Researcher: An aspartate on one of the target's helices has a tyrosine, a lysine and a phenylalanine from our minibinder gathered around it. The target is a bacterial Fido domain-containing protein.

Target sequence: MVAVRRREPKWLSRVVVDAIHNDQLREHGGLPGVRDENVLESSLARPQQKWHYASDVDVPTLAAAYGFGLVRNHPYRDGNKRVGFLATATFLGVNGYDLTASDAEVVAEIVALAADGISEDQFAAWVREFSRKLRR

Starting binder: MVDIDEIKDDLKEYVKQSKVTKSSYYRYKGIILVYAAEYLEEEKGEGEPAFEKLFEKLNKLTDKYKDKLEPDELLKKLIESLMEFIKQYKD

The two are predicted to dock like this:
């Protein structure tokens, strides 16, 4: 039997991430719009790039890449922390993982990420620690 | 080809395994949006306008029931609305 190829995960499209962003502005307020289109596009492309250039990257690492890009690089005018977290959590969910961290644990981690207190690899390790693969 | 019944089953199972709170509601709504975007792009090739129309419908449901329903009940309505939209869109 031939080894099975890596399963390509479901990606977050620009239209979906923009919708998540719109939801957070509707719920929490803030300035609408994108601060830097190039940063937004590169932040959304990076998880796919990591998948294609790495031999064995896992779902938590890719989910963390979404959150890191959105929180740290600030592509939107407002709401980047909330959108970044929701992008990480949404990517986990559509790819068969559940985030097990409490609300307090999430807030602490995202604040540390936004404050340049943790690296992308440290954030990925956190996401992995607080992820559980769902049964099908 | 996106399997509509598989989408419904996946979403139901996710809600069943997780406690839906006000804060986690948007996580599950995001999952709904990913499935919707994938279906509309793959099946019709005109995904963005149809997606925007669906997103507006889901937001109207949220506004109508947000203060009247528990988060898990509201998510069930969003899932039902997605299934109805897909059905009408195919027709």
């Amino acid at each position: 039997m031939v080894a099975v190829r890596r399963r390509e995960p479901k990606w977050l499209s620009r239209v979906v991430v923009d919708a998540i962003h719109n939801d957070q502005l509707r719920e929490h307020g803030g300035l609408p719009g994108v601060r830097d289109e190039n940063v937004l596009e590169s932040s959304l492309a990076r998880p796919q790039q990591k998948w294609h250039y790495a031999s064995d990257v896992d779902v938590p690492t890719l989910a963390a890449a979404y959150g890191f890009g959105l929180v740290r690089n600030h592509p939107y005018r407002d709401g980047n922390k909330r959108v970044g977290f929701l992008a990480t959590a949404t990517f986990l969910g559509v790819n068969g993982y559940d985030l097990t961290a409490s609300d307090a644990e999430v807030v602490a981690e995202i604040v540390a990420l936004a404050a340049d207190g943790i690296s992308e690899d440290q954030f990925a390790a956190w996401v992995r620690e607080f992820s559980r693969k769902l049964r099908r | 080809m996106v399997d509509i019944d598989e989408i419904k089953d996946d979403l139901k199972e996710y809600v069943k395994q997780s406690k839906v709170t006000k804060s986690s509601y948007y996580r599950y709504k995001g999952i709904i949006l990913v499935y919707a975007a994938e279906y509309l792009e793959e099946e019709k090739g005109e995904g963005e306008p149809a997606f925007e129309k669906l997103f507006e419908k889901l937001n109207k449901l949220t506004d109508k029931y947000k203060d009247k329903l528990e988060p898990d009940e509201l998510l069930k309505k969003l899932i039902e609305s997605l299934m109805e939209f897909i059905k009408q869109y195919k027709d």

Modeller: That aspartate is the target's D23. All structures and binding changes here are computed, and none has been confirmed by measurement.

Researcher: The first round makes S18V and F55H in the binder. What happens?

Modeller: The pair is predicted to stabilize the complex and becomes the current lead. On binder helix 3, histidine keeps phenylalanine's packing against target A19 and N22 and adds a hydrogen bond to D23, plausibly suiting this partly polar surface. In a loop, V18 trades serine's hydrogen bond to target D98 for packing. Either substitution could be responsible.

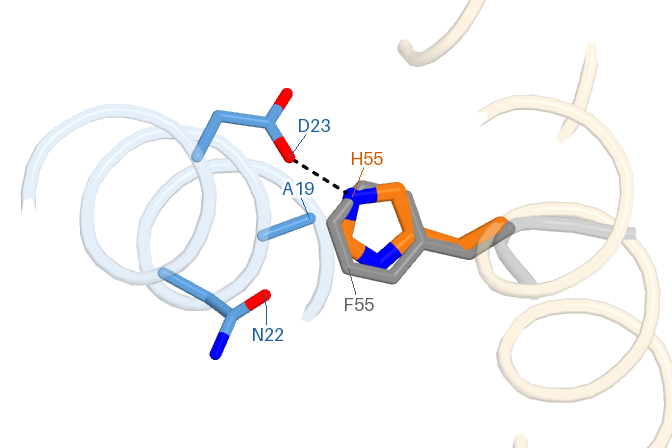
F55H beside target A19, N22 and D23, with the old side chain gray, the new one orange and target residues blue. Dashes in these pictures mark polar contacts in a single prediction; a bond that most other predictions lack is treated as absent in the text.

Researcher: What about I31Y, L33F and F51Y?

Modeller: They rank far worse, so the lead stays. On binder helix 2, Y31 still lies against target G93 and V94, while F33 presses on V16 and A19, which leucine only grazed. On helix 3, Y51 keeps target V15 but loses V16 and A19. Three larger side chains may crowd these nonpolar patches.

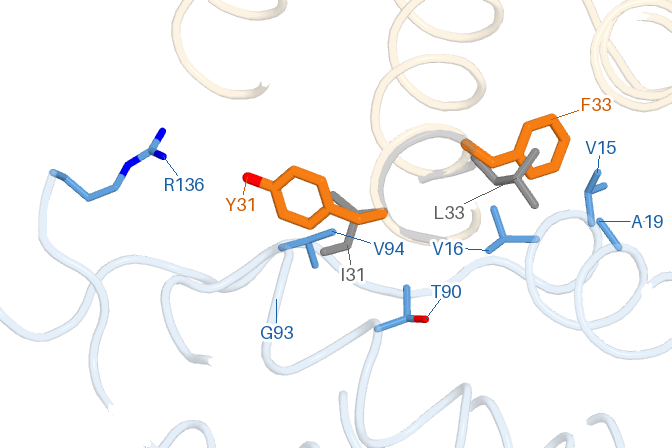
I31Y and L33F with target V16, A19, G93 and V94.

Researcher: And R27A with E38N, both on helix 2?

Modeller: The ranking is about level, and neither is kept. Alanine retains the contact with target A89 and the backbone hydrogen bond to T90, losing arginine's bond to the L99 backbone. N38 gives up the salt bridge to target K10. Neither lost interaction appears essential.

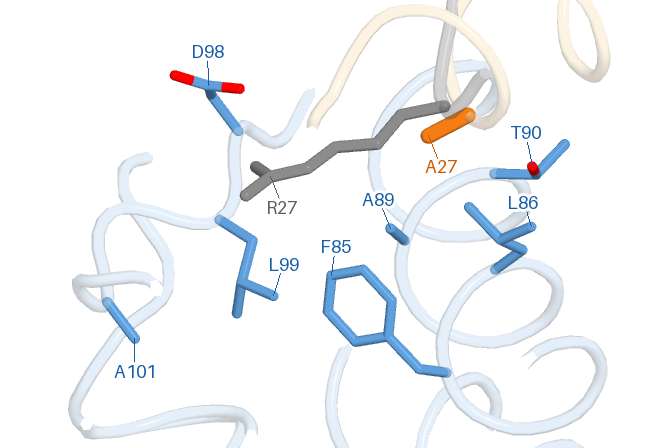
R27A near target A89, T90 and L99.

Researcher: How do D10N and V18Y fare?

Modeller: They are predicted to destabilize the complex and are dropped. Removing the charge at position 10, on binder helix 1, ends a salt bridge to target R136. Y18 shifts from target D98 to L134, and binder Q17 loses its backbone hydrogen bond to target R132. Any of these could contribute.

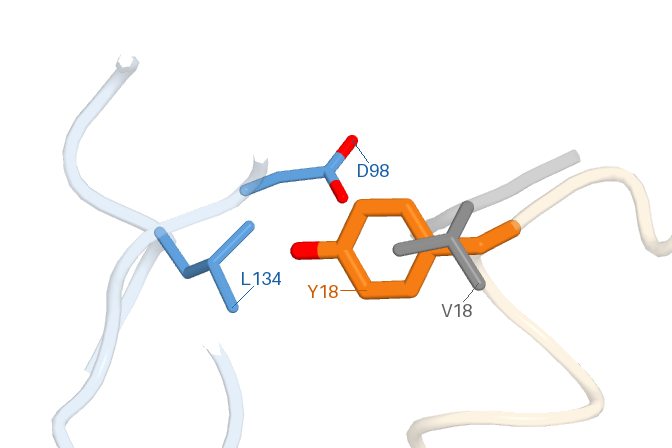
V18Y with target D98 and L134.

Researcher: Next come V18N and Y26L.

Modeller: This design ranks worse than the lead. N18 only brushes target D98. On binder helix 2, leucine still packs on target E27 and L86 and picks up Q24, but loses D23 and cannot make tyrosine's hydrogen bond to E27. That hydroxyl may matter, though the Q17 backbone bond to target R132 also disappears again.

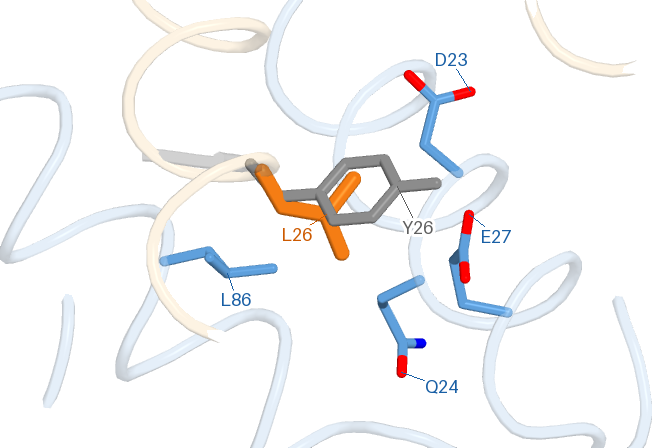
Y26L among target D23, Q24, E27 and L86.

Researcher: What do I31V, E46D and I86L do?

Modeller: Together they rank better and become the current lead, retaining V18 and H55. V31 keeps target G93 and V94 and adds T90, suggesting that a compact side chain fits this helix face. Positions 46, in a loop, and 86, on helix 4, make no lasting target contact before or after, but indirect effects are possible. Binder Y14 loses hydrogen bonds to target Y97 and D98, as it does in the preceding four rounds, so that loss says little about outcomes.

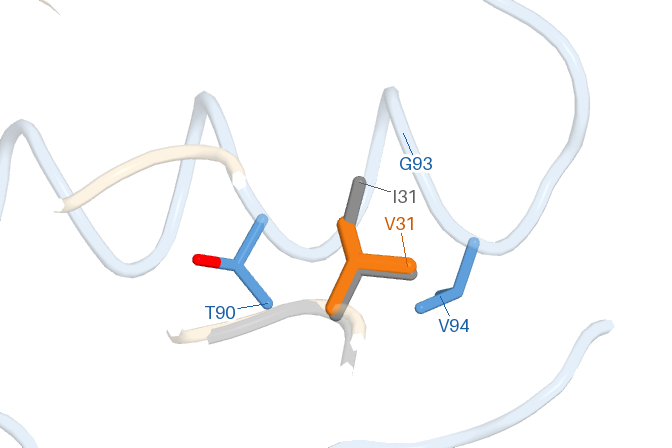
I31V against target T90, G93 and V94.

Researcher: From there, S23R, K29R and F51S?

Modeller: The prediction is a destabilized complex, so the lead stands. On binder helix 2, R23 turns serine's hydrogen bond to target D103 into a salt bridge, and R29 preserves the bridge to target D23. But S51 holds only target V15, losing V16 and A19. Replacing a nonpolar ring with a small polar group is a plausible cost.

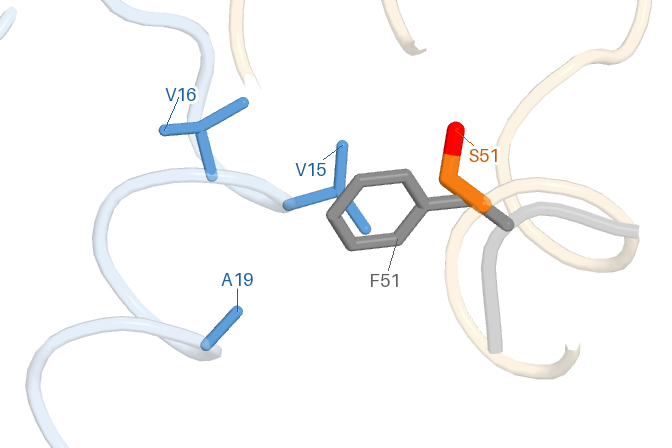
F51S beside target V15, V16 and A19.

Researcher: How about V18W, R27W and E38K?

Modeller: There is little predicted change, and none is adopted. W27 spreads over target F85, L86, A89 and L99 but lacks arginine's hydrogen bond. W18 sits only loosely near target D98, and K38 still touches target K10 without a salt bridge. Gains and losses may cancel.

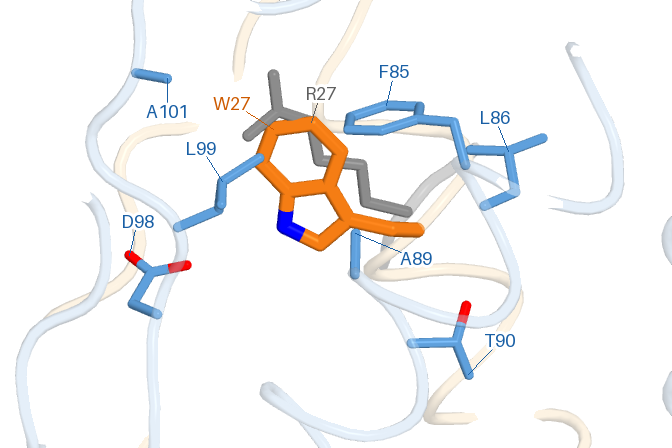
R27W with target F85, L86, A89 and L99.

Researcher: And Q17N, Y28K and V34A?

Modeller: These rank worse and are set aside. On binder helix 1, the shorter N17 keeps its backbone bond to target R132 but loses packing on L134 and R135 and the hydrogen bond to R135's backbone. On helix 2, K28 replaces a hydrogen bond to target D98 with a salt bridge. A34 still touches target V94, though binder V31 no longer does. The two shortened side chains may cost more than the bridge returns.

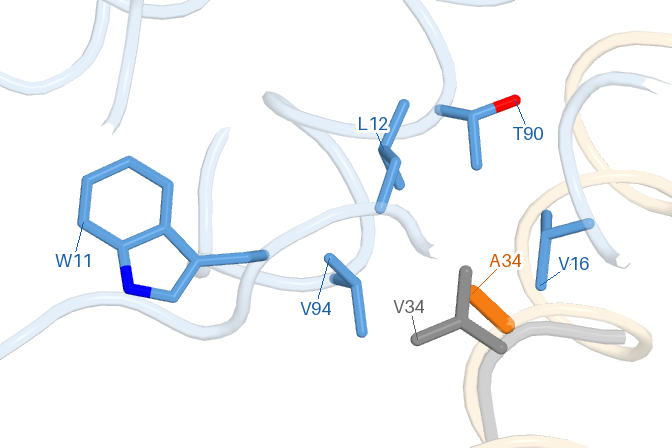
V34A near target V16 and V94.

Researcher: What follows from K29F and N59S?

Modeller: The complex is predicted to be about as stable, leaving the lead in place. F29 packs on target D23 instead of pairing with its charge. On binder helix 3, S59 leaves target R26 and hydrogen-bonds to D23, perhaps compensating for the lost bridge.

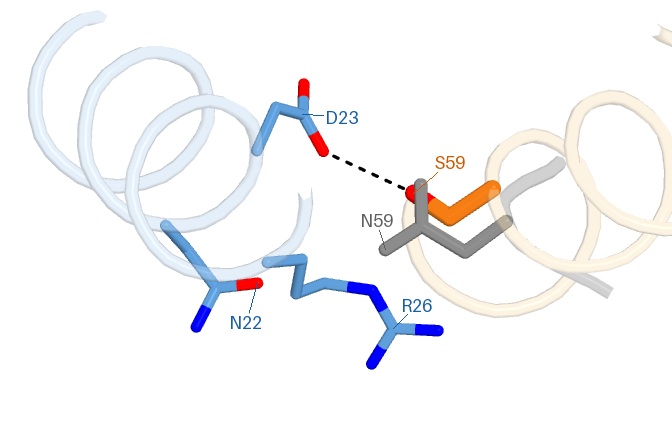
N59S with target N22, D23 and R26.

Researcher: Suppose we make H55A and N59A?

Modeller: They rank about the same and are not carried forward. A55 loses target N22 and D23 and scarcely reaches A19, while A59 still rests on target R26. A new salt bridge from binder E56 to R26 may offset the loss. The histidine's hydrogen bond therefore looks dispensable here.

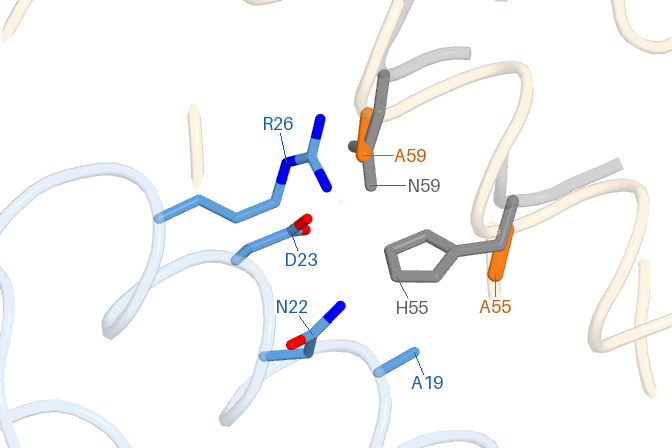
H55A and N59A facing target A19, N22, D23 and R26.

Researcher: Then S23G and Y35K?

Modeller: Predicted stability hardly moves, and the lead is unchanged. Glycine loses the hydrogen bond to target D103, and K35, on binder helix 2, drops tyrosine's packing on target K10. Binder R27 now bridges to D103 and bonds to the target's A101 backbone, possibly filling in for serine.

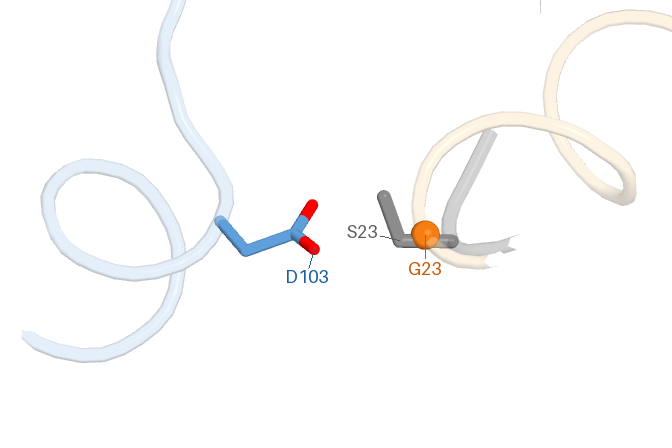
S23G next to target D103.

Researcher: What about K29R with E48Q?

Modeller: It is essentially a tie, so we keep the lead. Arginine maintains the salt bridge to target D23 and adds packing. Position 48, on binder helix 3, touches target V15 whether charged or neutral. This result suggests that K29R is not what hurts the earlier design containing S23R and F51S.

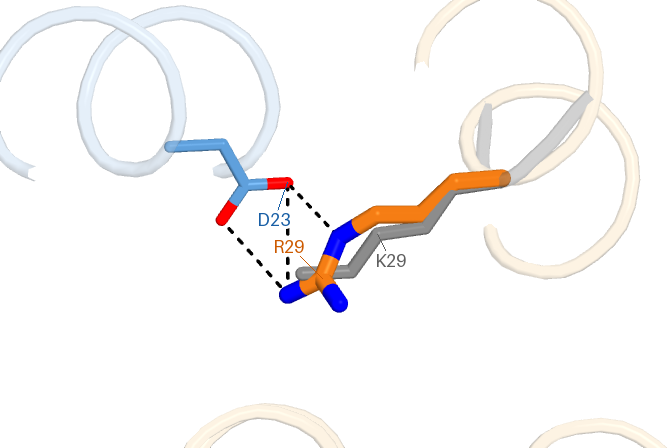
K29R beside target D23.

Researcher: How do Y25F, R27Q and A36G compare?

Modeller: They rank alongside the lead without replacing it. Positions 25 and 36, on binder helix 2, have no persistent target contact in either form. Q27 keeps target A89 and makes a backbone hydrogen bond to T90, giving up F85 and L99. Again arginine seems replaceable.

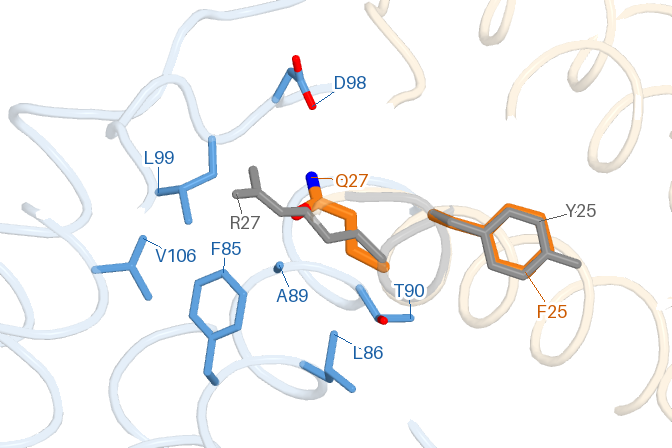
R27Q and Y25F with target F85, A89, T90 and L99.

Researcher: And Q17F with Y28F?

Modeller: The pair is predicted to destabilize the complex and is discarded. F17 loses glutamine's hydrogen bonds to target R132 and R135 and makes only glancing contact with L134. F28, lacking the hydroxyl, lets go of target D98. Both remove polar links, and glutamine's reach may be useful, since asparagine also appears in a lower-ranked design.

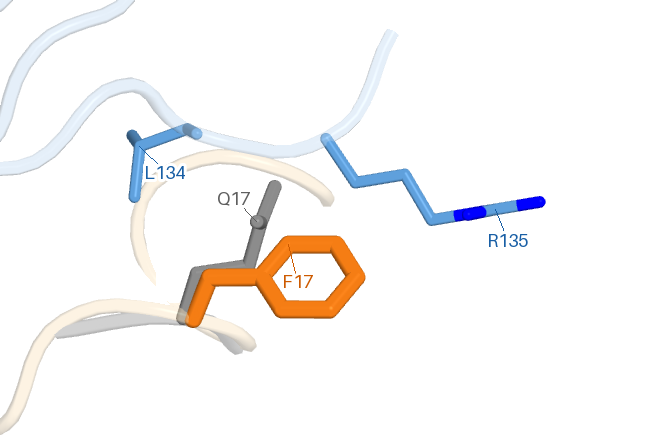
Q17F near target L134 and R135.

Researcher: What happens with R27E and E38R?

Modeller: The two charge reversals leave the ranking much as it is, and neither is kept. E27 packs on target F85, L86 and A89 and makes a backbone bond to T90, despite sitting near the negative D98. R38 touches target K10 but cannot form a salt bridge. Charge seems to matter little at these positions, unless the effects cancel.

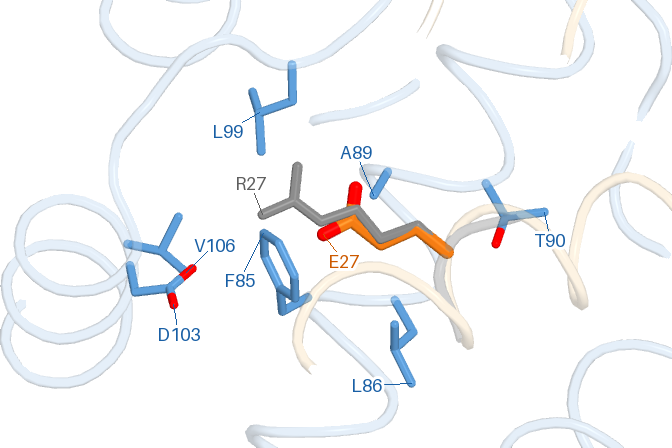
R27E with target F85, L86, A89 and T90.

Researcher: Which design is best overall, and what does this target want?

Modeller: The lead carrying S18V, F55H, I31V, E46D and I86L ranks far better than the start, with a confidently predicted interface.

Final binder: MVDIDEIKDDLKEYVKQVKVTKSSYYRYKGVILVYAAEYLEEEKGDGEPAFEKLHEKLNKLTDKYKDKLEPDELLKKLIESLMEFLKQYKD

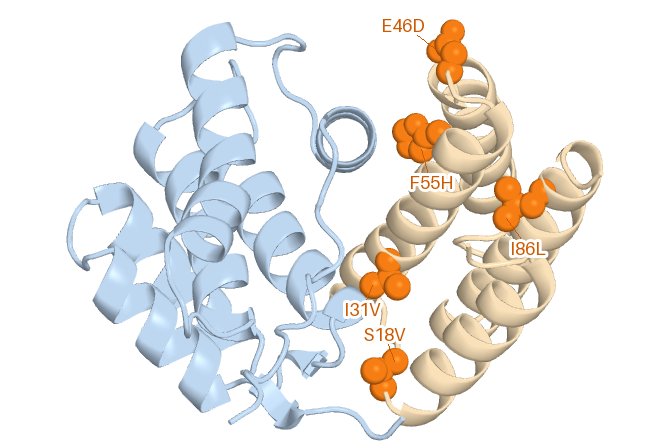
The final complex, with the target pale blue, the binder pale orange and side chains that differ from the start as orange spheres.

Modeller: Substitutions always come in groups, so each preference is an inference. The predictions favor well-fitted nonpolar side chains on the target's helices: binder F51 over target V15, V16 and A19, and binder V31 and V34 around target V94. They also favor polar groups with enough reach: binder Q17 at target L134 and R135, binder Y26 at target E27, and binder Y28 at target D98, beside the compact V18.

Binder K29 and H55 engage target D23, but both look replaceable when other polar contacts form nearby. Positions 27 and 38 accept varied sizes and charges. The modelled results argue against enlarging positions 31, 33 and 51 together, putting a polar group at 51, or giving up the hydrogen bonds at 17 and 26.